Scientist: The target is a murein hydrolase activator EnvC family protein from Roseobacteraceae.

Target sequence: PVAIEAAPLPPATGGGPTPPAPPAAAPEPEPEPAATSRFVRPLDGPILRPYSASNEGIDISAAPGTTVRAAGDGEVAAITQDTDRVPILVIRHADGLLTVYANIRNISVSRGDAVSRGQAVAEVADGDPAFLHFEVRRGFEAVDPDRFLP

Starting minibinder: GKYRVIINIFLNPKIGKPKHRGILMIYIYDKNGKEIDYDAQDPKSQKIFDKAYDKHKAEMDKKAKEAIKKGETMPTFEAYVEVDD

Here is the predicted structure of the unmutated complex.
């Protein structure tokens, strides 16, 4: 309960027992290091193509078979494809955000599964070049993923 | 078996993309109305979707183009298919 700490009463003589101060707090626990970003990178690698008018996300270079990780806690919304029949994984997150993972294979989750930030969910597919295409969407609008990544 | 397939085409509203890239949200119902989860990695559900898509590709493409011109973000298509399973 939020209690206002009462001033110690002035005893008439001598100091009567002071109620123990509420622990001032235990030294406030050191704040856990806040995540510095909303999402983690789904894989590490050079950026082949950044977010732009011609790219709805970022293309991150990596060898085929490289583990792709969920960028944040969420729920698998779909294991599907885009209108070009490219397979994609879509994860729904809090605050109306989605993350989209394309050019992947061996997806290890199913629609409706809860996923944790950093959880392995797929691998980079074969390609020349091989890369993960990664998007962040607010609703259906693609936004710059760099706003959400470290 | 016989299936009802619903395809929501979630179009990118971003201006300037020469080809649209839409995310397909696919819902499949069997003859009893029970939903079968679509999963692009599941051969059964993929086969059902492929049958619907192949049968109606031109119509779906036309509907998507019209939706882009109108600024619509989620045109919907429905198909009924029979698949050997």

Colleague: Every structure and binding verdict here is computed from a modelled interface, not measured.

Scientist: The first mutant carries L24R, Y27L and D37A. Binder L24, in strand 2, hydrogen-bonds through its backbone to target T80 and Q81 and rests against Q81 to T83. Binder Y27 and D37 graze target R111. What's the verdict?

Colleague: Unfavourable, with much weaker predicted binding. No reliable bound arrangement emerges. Arginine may fit the leucine's site poorly, but any of the three could be responsible. The starting sequence remains the working design.

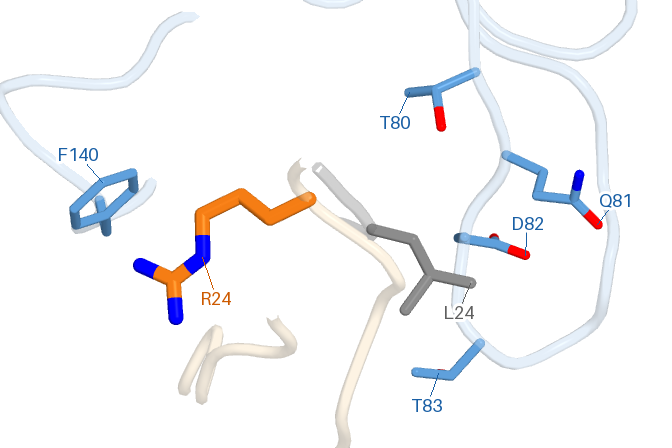
L24R overlaid on the earlier pose near target T80 to T83, with the old side chain gray, the new one orange and target residues blue. Throughout, dashed lines are the polar contacts of just the one model drawn; some don't hold up in repeat predictions, and the text doesn't count them.

Scientist: Binder I26, also in strand 2, lightly contacts target T80 and R111. Any binding penalty from I26E?

Colleague: Yes, a large predicted penalty, and the binder can't be placed with confidence. Such faint contacts hardly explain it; perhaps a charge here disturbs the strand's own packing.

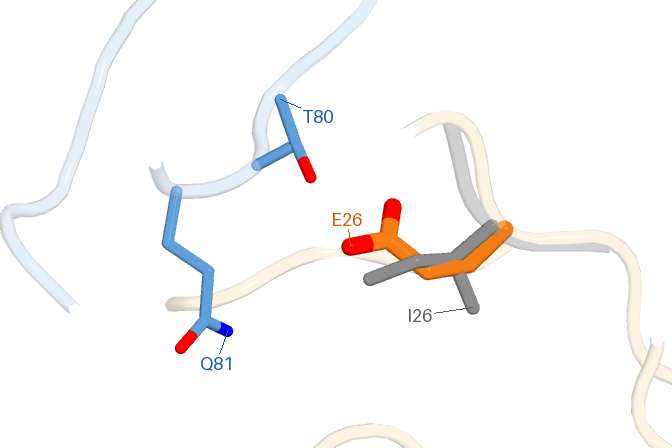
I26E overlaid on the earlier pose, beside target T80 and Q81.

Scientist: Binder Y27 grazes target R111, the binder's loop residue D39 lies against target I79, and its Q46, in helix 1, brushes target Q81 and R85. Briefly: Y27K, D39F and Q46G together, and binding?

Colleague: They're predicted to impair it severely. There is no trustworthy complex to inspect. Glycine could loosen the helix and phenylalanine could crowd the loop, but their effects aren't separated.

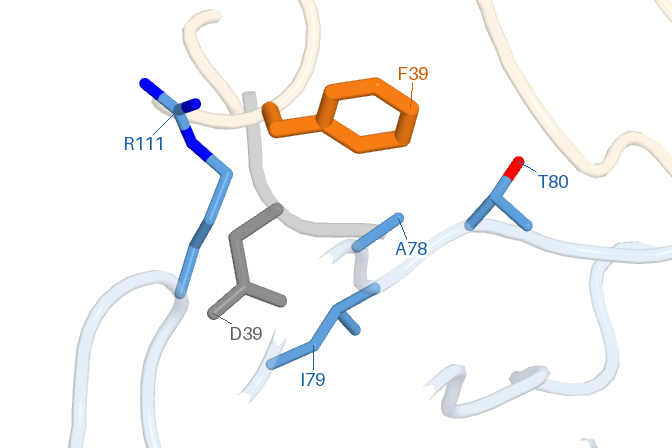
D39F with target A78, I79, T80 and R111.

Scientist: Does D39L alone, at that same contact with target I79, weaken the interaction?

Colleague: Yes, the modelled interaction weakens greatly, leaving no dependable pose. A hydrophobic neighbour doesn't guarantee that leucine will suit. The short aspartate may support the loop shape that lets binder A40 pair with the backbone of target I79.

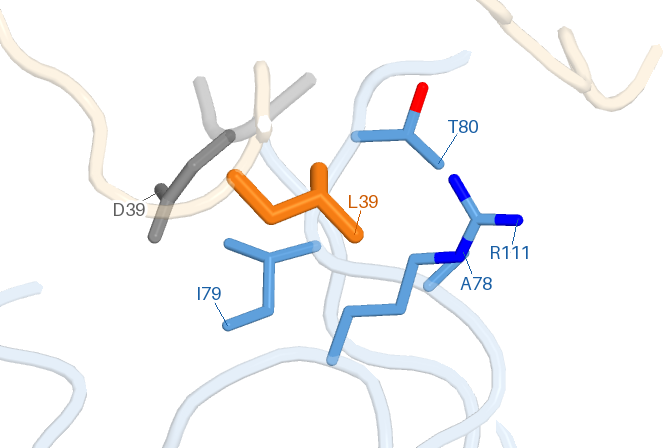
D39L overlaid on the earlier pose, near target I79 and R111.

Scientist: Binder I23, in a loop, nestles against target I88 and R137. Would I23N hurt how this binder sticks?

Colleague: Yes, it's predicted to hurt badly, and no convincing complex forms. Polar asparagine is probably a poor partner for the hydrocarbon surface of target I88.

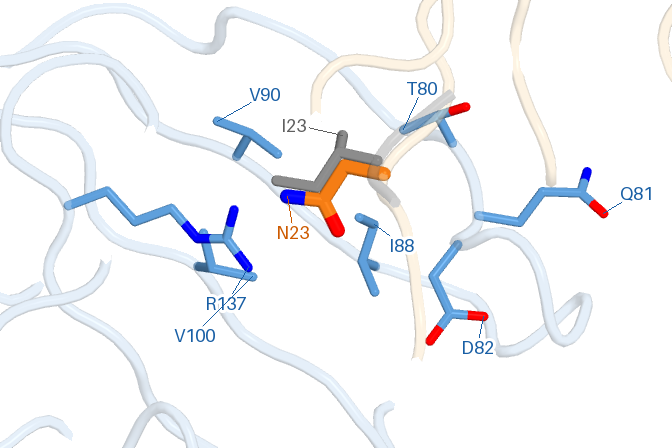
I23N overlaid on the earlier pose, among target I88, V100 and R137.

Scientist: Binder I9, in strand 1, skims target T83, and binder I26 skims target T80 and R111. The binder's loop residue E35 forms a salt bridge with that arginine. What's the verdict on I9R, I26F and E35R?

Colleague: Strongly unfavourable in the prediction, with the binder's placement uncertain. Reversing the charge opposite target R111 plausibly turns attraction into repulsion, though the other substitutions may contribute.

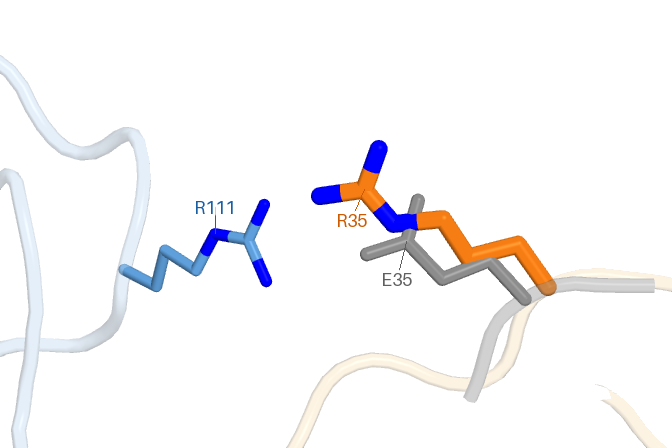
E35R overlaid on the earlier pose, with target R111.

Scientist: In a binder loop, Y38 leans on target T80 and hydrogen-bonds to Q81. In helix 1, binder F49 contacts target Q81 and R85, and binder Y53 also meets that arginine. Any penalty from Y38F, F49Y and Y53R?

Colleague: Essentially none predicted, and no bonus either. The binder shifts: its F38 rests on target T80 and Q81, its Y49 only brushes target Q81, and its R53 brings positive charge near target R85. Gains and losses might cancel. The working design is still the starting sequence.

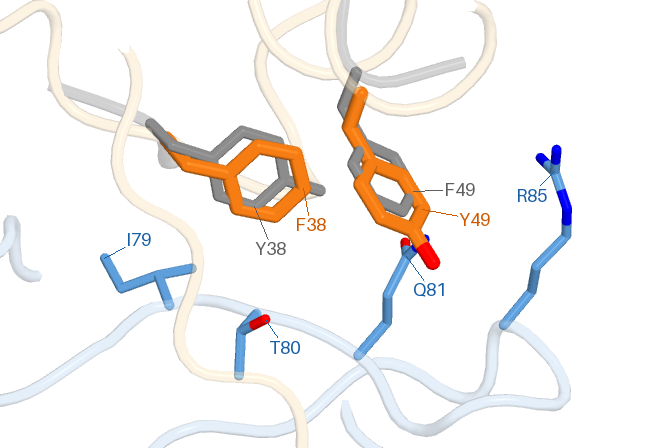
Y38F and F49Y with target I79, T80, Q81 and R85.

Scientist: The backbone of binder G22, in a loop, hydrogen-bonds to target T83. Binder P75, in strand 3, has no lasting target contact. Briefly: G22R with P75L, and binding?

Colleague: The pair improves predicted binding, so this mutant becomes the working design. R22 keeps the backbone bonds, and L75 still has no steady partner. The pose adjusts, so binder R21 hydrogen-bonds to target N103, binder I26 meets target Q81 and binder A40 meets target P87, while binder I23 leaves target R137. Replacing glycine could stiffen the loop, or removing proline could regularize the strand; neither is isolated.

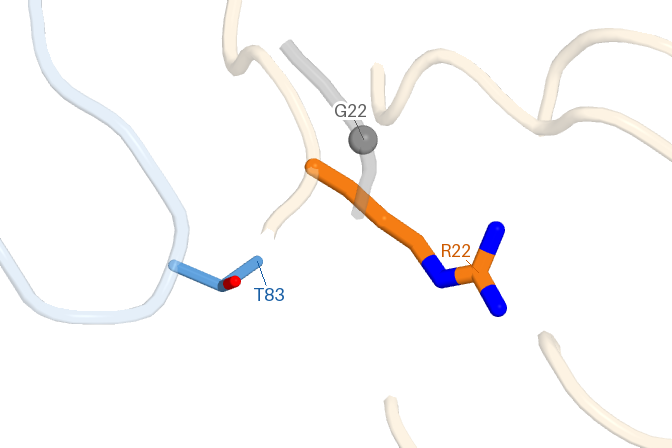
G22R beside target T83, with the old binder overlaid on the new pose.

Scientist: Binder I23 now sits against target V100. Does I23D weaken the interaction?

Colleague: Yes, the computed interaction is far weaker. D23 contacts target I88 and forms a salt bridge with R137, but also approaches the target's negative E135. The binder moves and loses its newly gained contacts with target N103, Q81 and P87. Together with I23N, this suggests the site needs a nonpolar side chain, even with a salt bridge available.

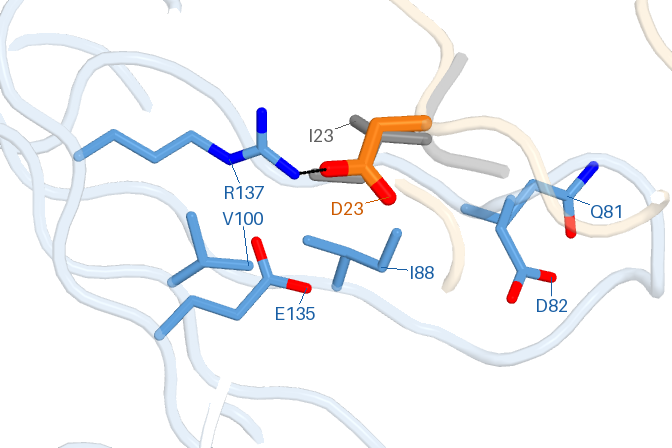
I23D among target I88, V100, E135 and R137.

Scientist: Binder I6, in strand 1, has no regular target partner, binder D39 touches target I79, and binder D50, in helix 1, pairs with the charge of target R85. Would I6V, D39E and D50E hurt?

Colleague: Yes, they're expected to hurt a great deal. V6 reaches target P19, E39 adds a hydrogen bond to the target's R111 backbone, and E50 keeps the salt bridge. The binder repositions and gains other contacts, but its Q41 loses a bond to the target's N106 backbone, and its I26 and A40 leave target Q81 and P87 respectively. The longer acids may push it out of a better fit.

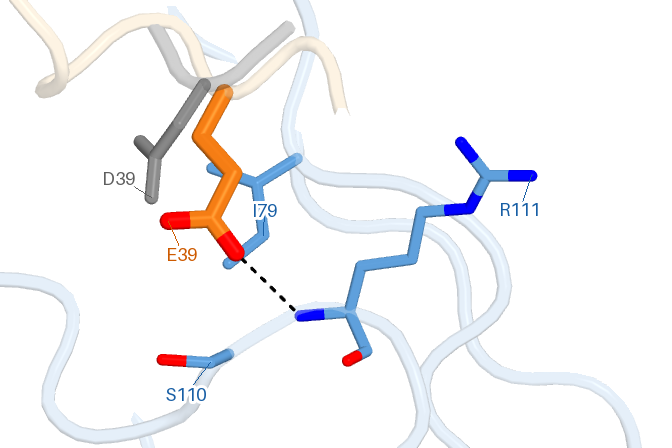
D39E with target I79, S110 and R111.

Scientist: Binder N8, in strand 1, grazes target P19, binder L24 lies along target T80 to T83, and binder A79, in strand 3, makes no stable contact. What's the verdict on N8M, L24N and A79F?

Colleague: Unfavourable: predicted binding falls sharply. M8 and F79 reach target P22 and A6 respectively. N24 still hydrogen-bonds to target T80 and Q81, but the leucine's packing and backbone pairing disappear, and in the shifted pose binder R22 loses its bonds to target T83. That disruption probably outweighs the added contacts.

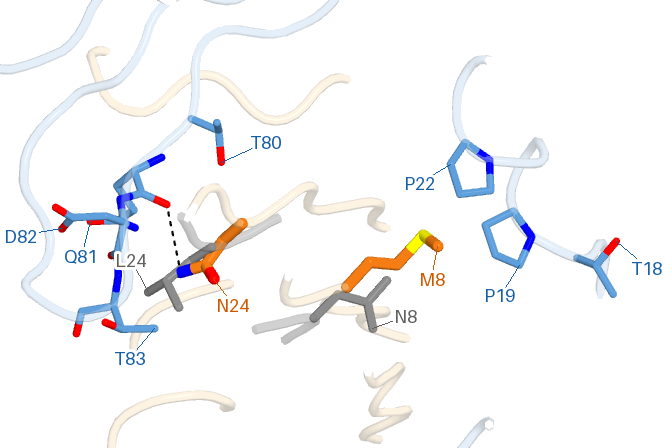
L24N and N8M with target P19, P22 and T80 to T83.

Scientist: The binder's loop residue Q41 hydrogen-bonds to the backbones of target N106 and I107 and rests on the latter, while binder D39 touches target I79. Any penalty from D39E with Q41H?

Colleague: Yes, a heavy one in the model. The pose changes, and E39 adds contacts with target S110 and the R111 backbone. H41 lies against target P87 without glutamine's hydrogen bonds. Their loss is a plausible cause, but both mutants containing D39E fare poorly, so it is also suspect.

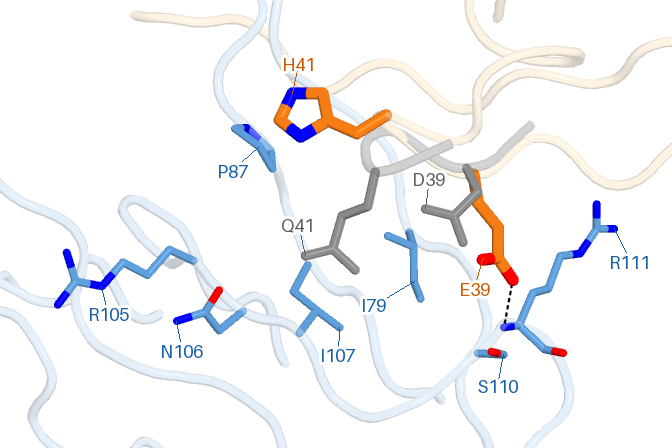
Q41H and D39E with target I79, P87, N106, I107, S110 and R111.

Scientist: Binder E35 pairs with target R111, and binder Q41 bonds to target N106 and I107. Briefly: E35P with Q41N, and binding?

Colleague: They greatly impair predicted binding. P35 loses the salt bridge, N41 only skims target I107, and the binder slips, pulling its A40 off target T80 and P87. Asparagine keeps the amide but may be too short to reach, although proline could be equally costly.

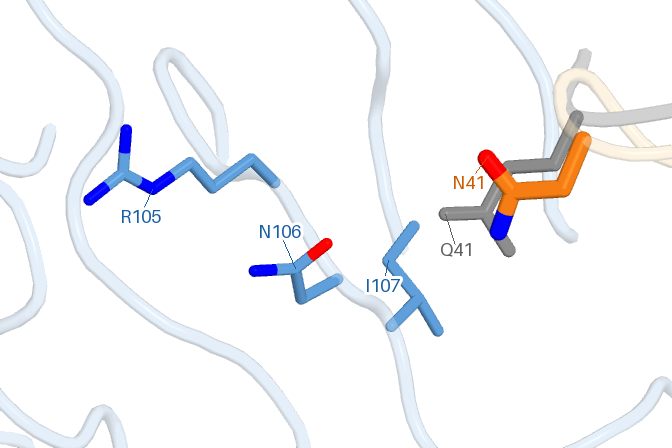
Q41N with target R105, N106 and I107.

Scientist: Binder Y38 contacts target T80 and Q81, Q41 holds the same target loop, and binder E78, in strand 3, has no consistent partner. Do Y38M, Q41L and E78V weaken the interaction?

Colleague: Yes, the prediction is far weaker, with no credible docking arrangement. Leucine's side chain can't make glutamine's hydrogen bonds, and losing the aromatic ring may add to the cost.

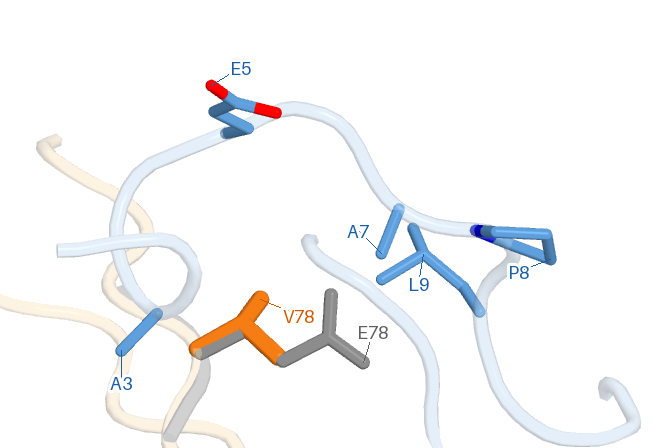
E78V overlaid on the earlier pose, near target A3, E5, A7, P8 and L9.

Scientist: Would Y38F alone hurt, given that this binder tyrosine rests on target T80 and hydrogen-bonds to Q81?

Colleague: No, it's predicted to help, and it joins the working design. F38 lies against both target residues, though binder A40 loses some packing with target I79. The ring seems to matter more than the hydroxyl, whose bond may not repay the cost of shedding water. The earlier neutral mutant containing Y38F had a different background and two helix substitutions, which may have masked a benefit.

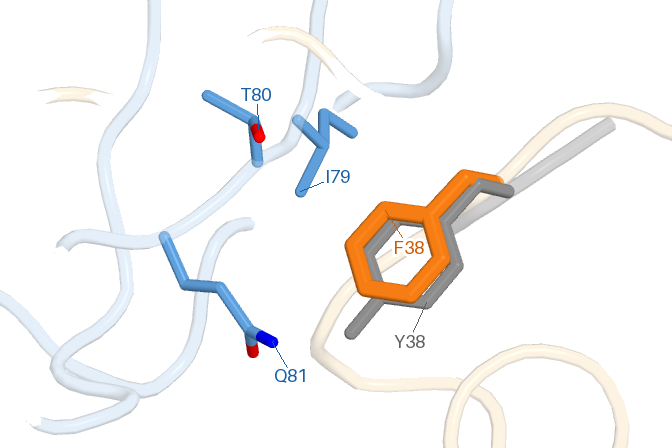
Y38F with target I79, T80 and Q81.

Scientist: Binder K19, in a loop, makes no persistent target contact, while Q41 still bonds to target N106 and I107. What's the verdict on K19N with Q41M?

Colleague: Unfavourable, with far weaker modelled binding and no reliable pose. Methionine has roughly glutamine's length but lacks its amide, suggesting that reach alone isn't enough.

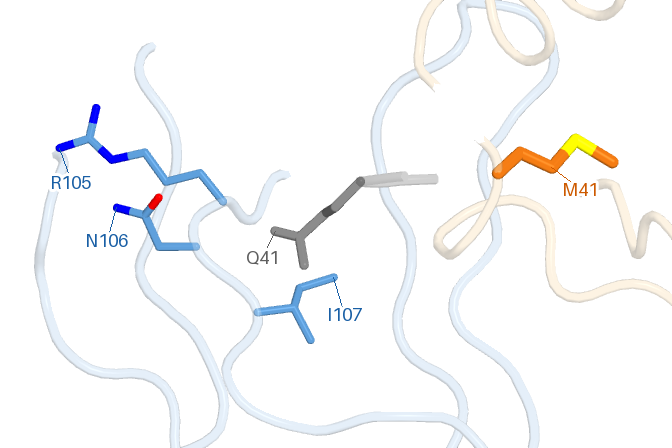
Q41M overlaid on the earlier pose, near target R105, N106 and I107.

Scientist: Any penalty when Q41M, at that same contact, comes with G33D and T73S, at binder loop positions without steady target partners?

Colleague: Yes, a large predicted penalty, again without a well-defined complex. Q41M is common to both mutants, making it the likeliest cause, though it never appears alone.

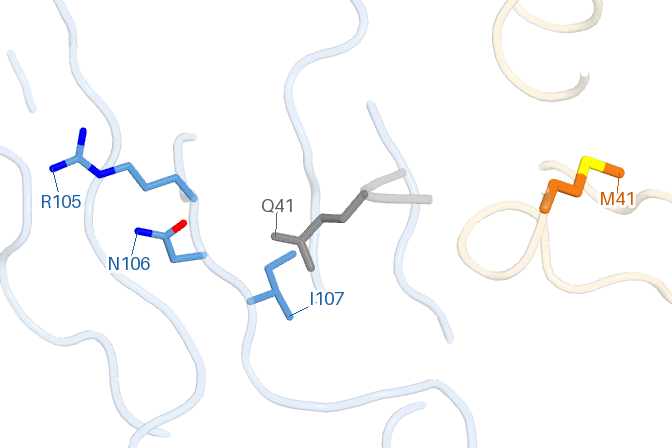
Q41M from this mutant overlaid on the earlier pose, beside target R105 to I107.

Scientist: Binder R22 bonds through its backbone to target T83, binder G33 has no regular contact, and the binder's loop residue D37 now touches target R111 and forms a salt bridge with it. Briefly: R22K, G33D and D37V, and binding?

Colleague: They improve it in the prediction, and all three are kept. K22 retains the backbone bonds and also nestles against target T83, D33 meets target P17, and V37 stays against target R111 without the salt bridge. As the pose shifts, binder R21 trades contact with target D84 for H133. Added packing may outweigh the lost charge pair, but no single substitution can be credited.

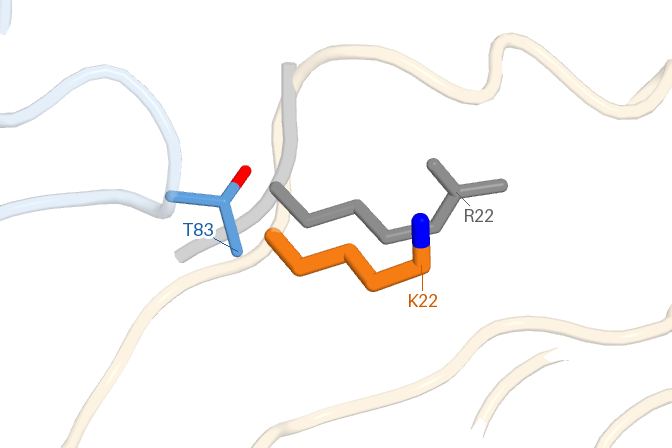
R22K beside target T83.

Scientist: Which design is best overall?

Colleague: This working design, carrying G22K, G33D, D37V, Y38F and P75L. It is predicted to bind far better than the start, with a confidently modelled interface.

Final sequence: GKYRVIINIFLNPKIGKPKHRKILMIYIYDKNDKEIVFDAQDPKSQKIFDKAYDKHKAEMDKKAKEAIKKGETMLTFEAYVEVDD

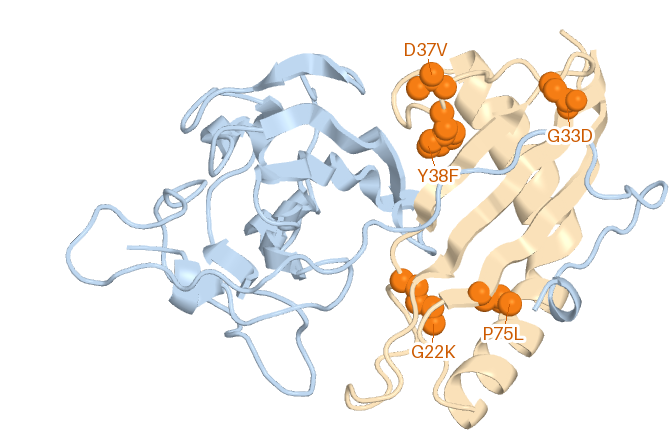
The whole final complex, with the target pale blue, the binder pale orange and side chains that differ from the start as orange spheres.

Scientist: So what does this target want from a binder?

Colleague: The predictions favour backbone pairing with target I79, Q81 and T83, supplied by binder positions 40, 24 and 22. Around those bonds they favour nonpolar packing: binder I23 against target I88 and V100, binder L24 along target Q81 to T83, and phenylalanine over tyrosine at binder position 38.

They also favour a short aspartate at binder position 39 and a glutamine at 41 that reaches the backbone of target N106 and I107. Complementary charges surround these contacts, with binder E35 facing target R111, binder D50 and D54 facing target R85, and binder R21 facing target D82 and E135.

The clearest things to avoid are polar replacements for binder I23, glutamate at 26 and leucine at 39. Replacing binder L24, E35 or Q41 also looks costly, though that evidence comes from combined substitutions. In these models, extra contacts elsewhere don't make up for disturbing those central positions.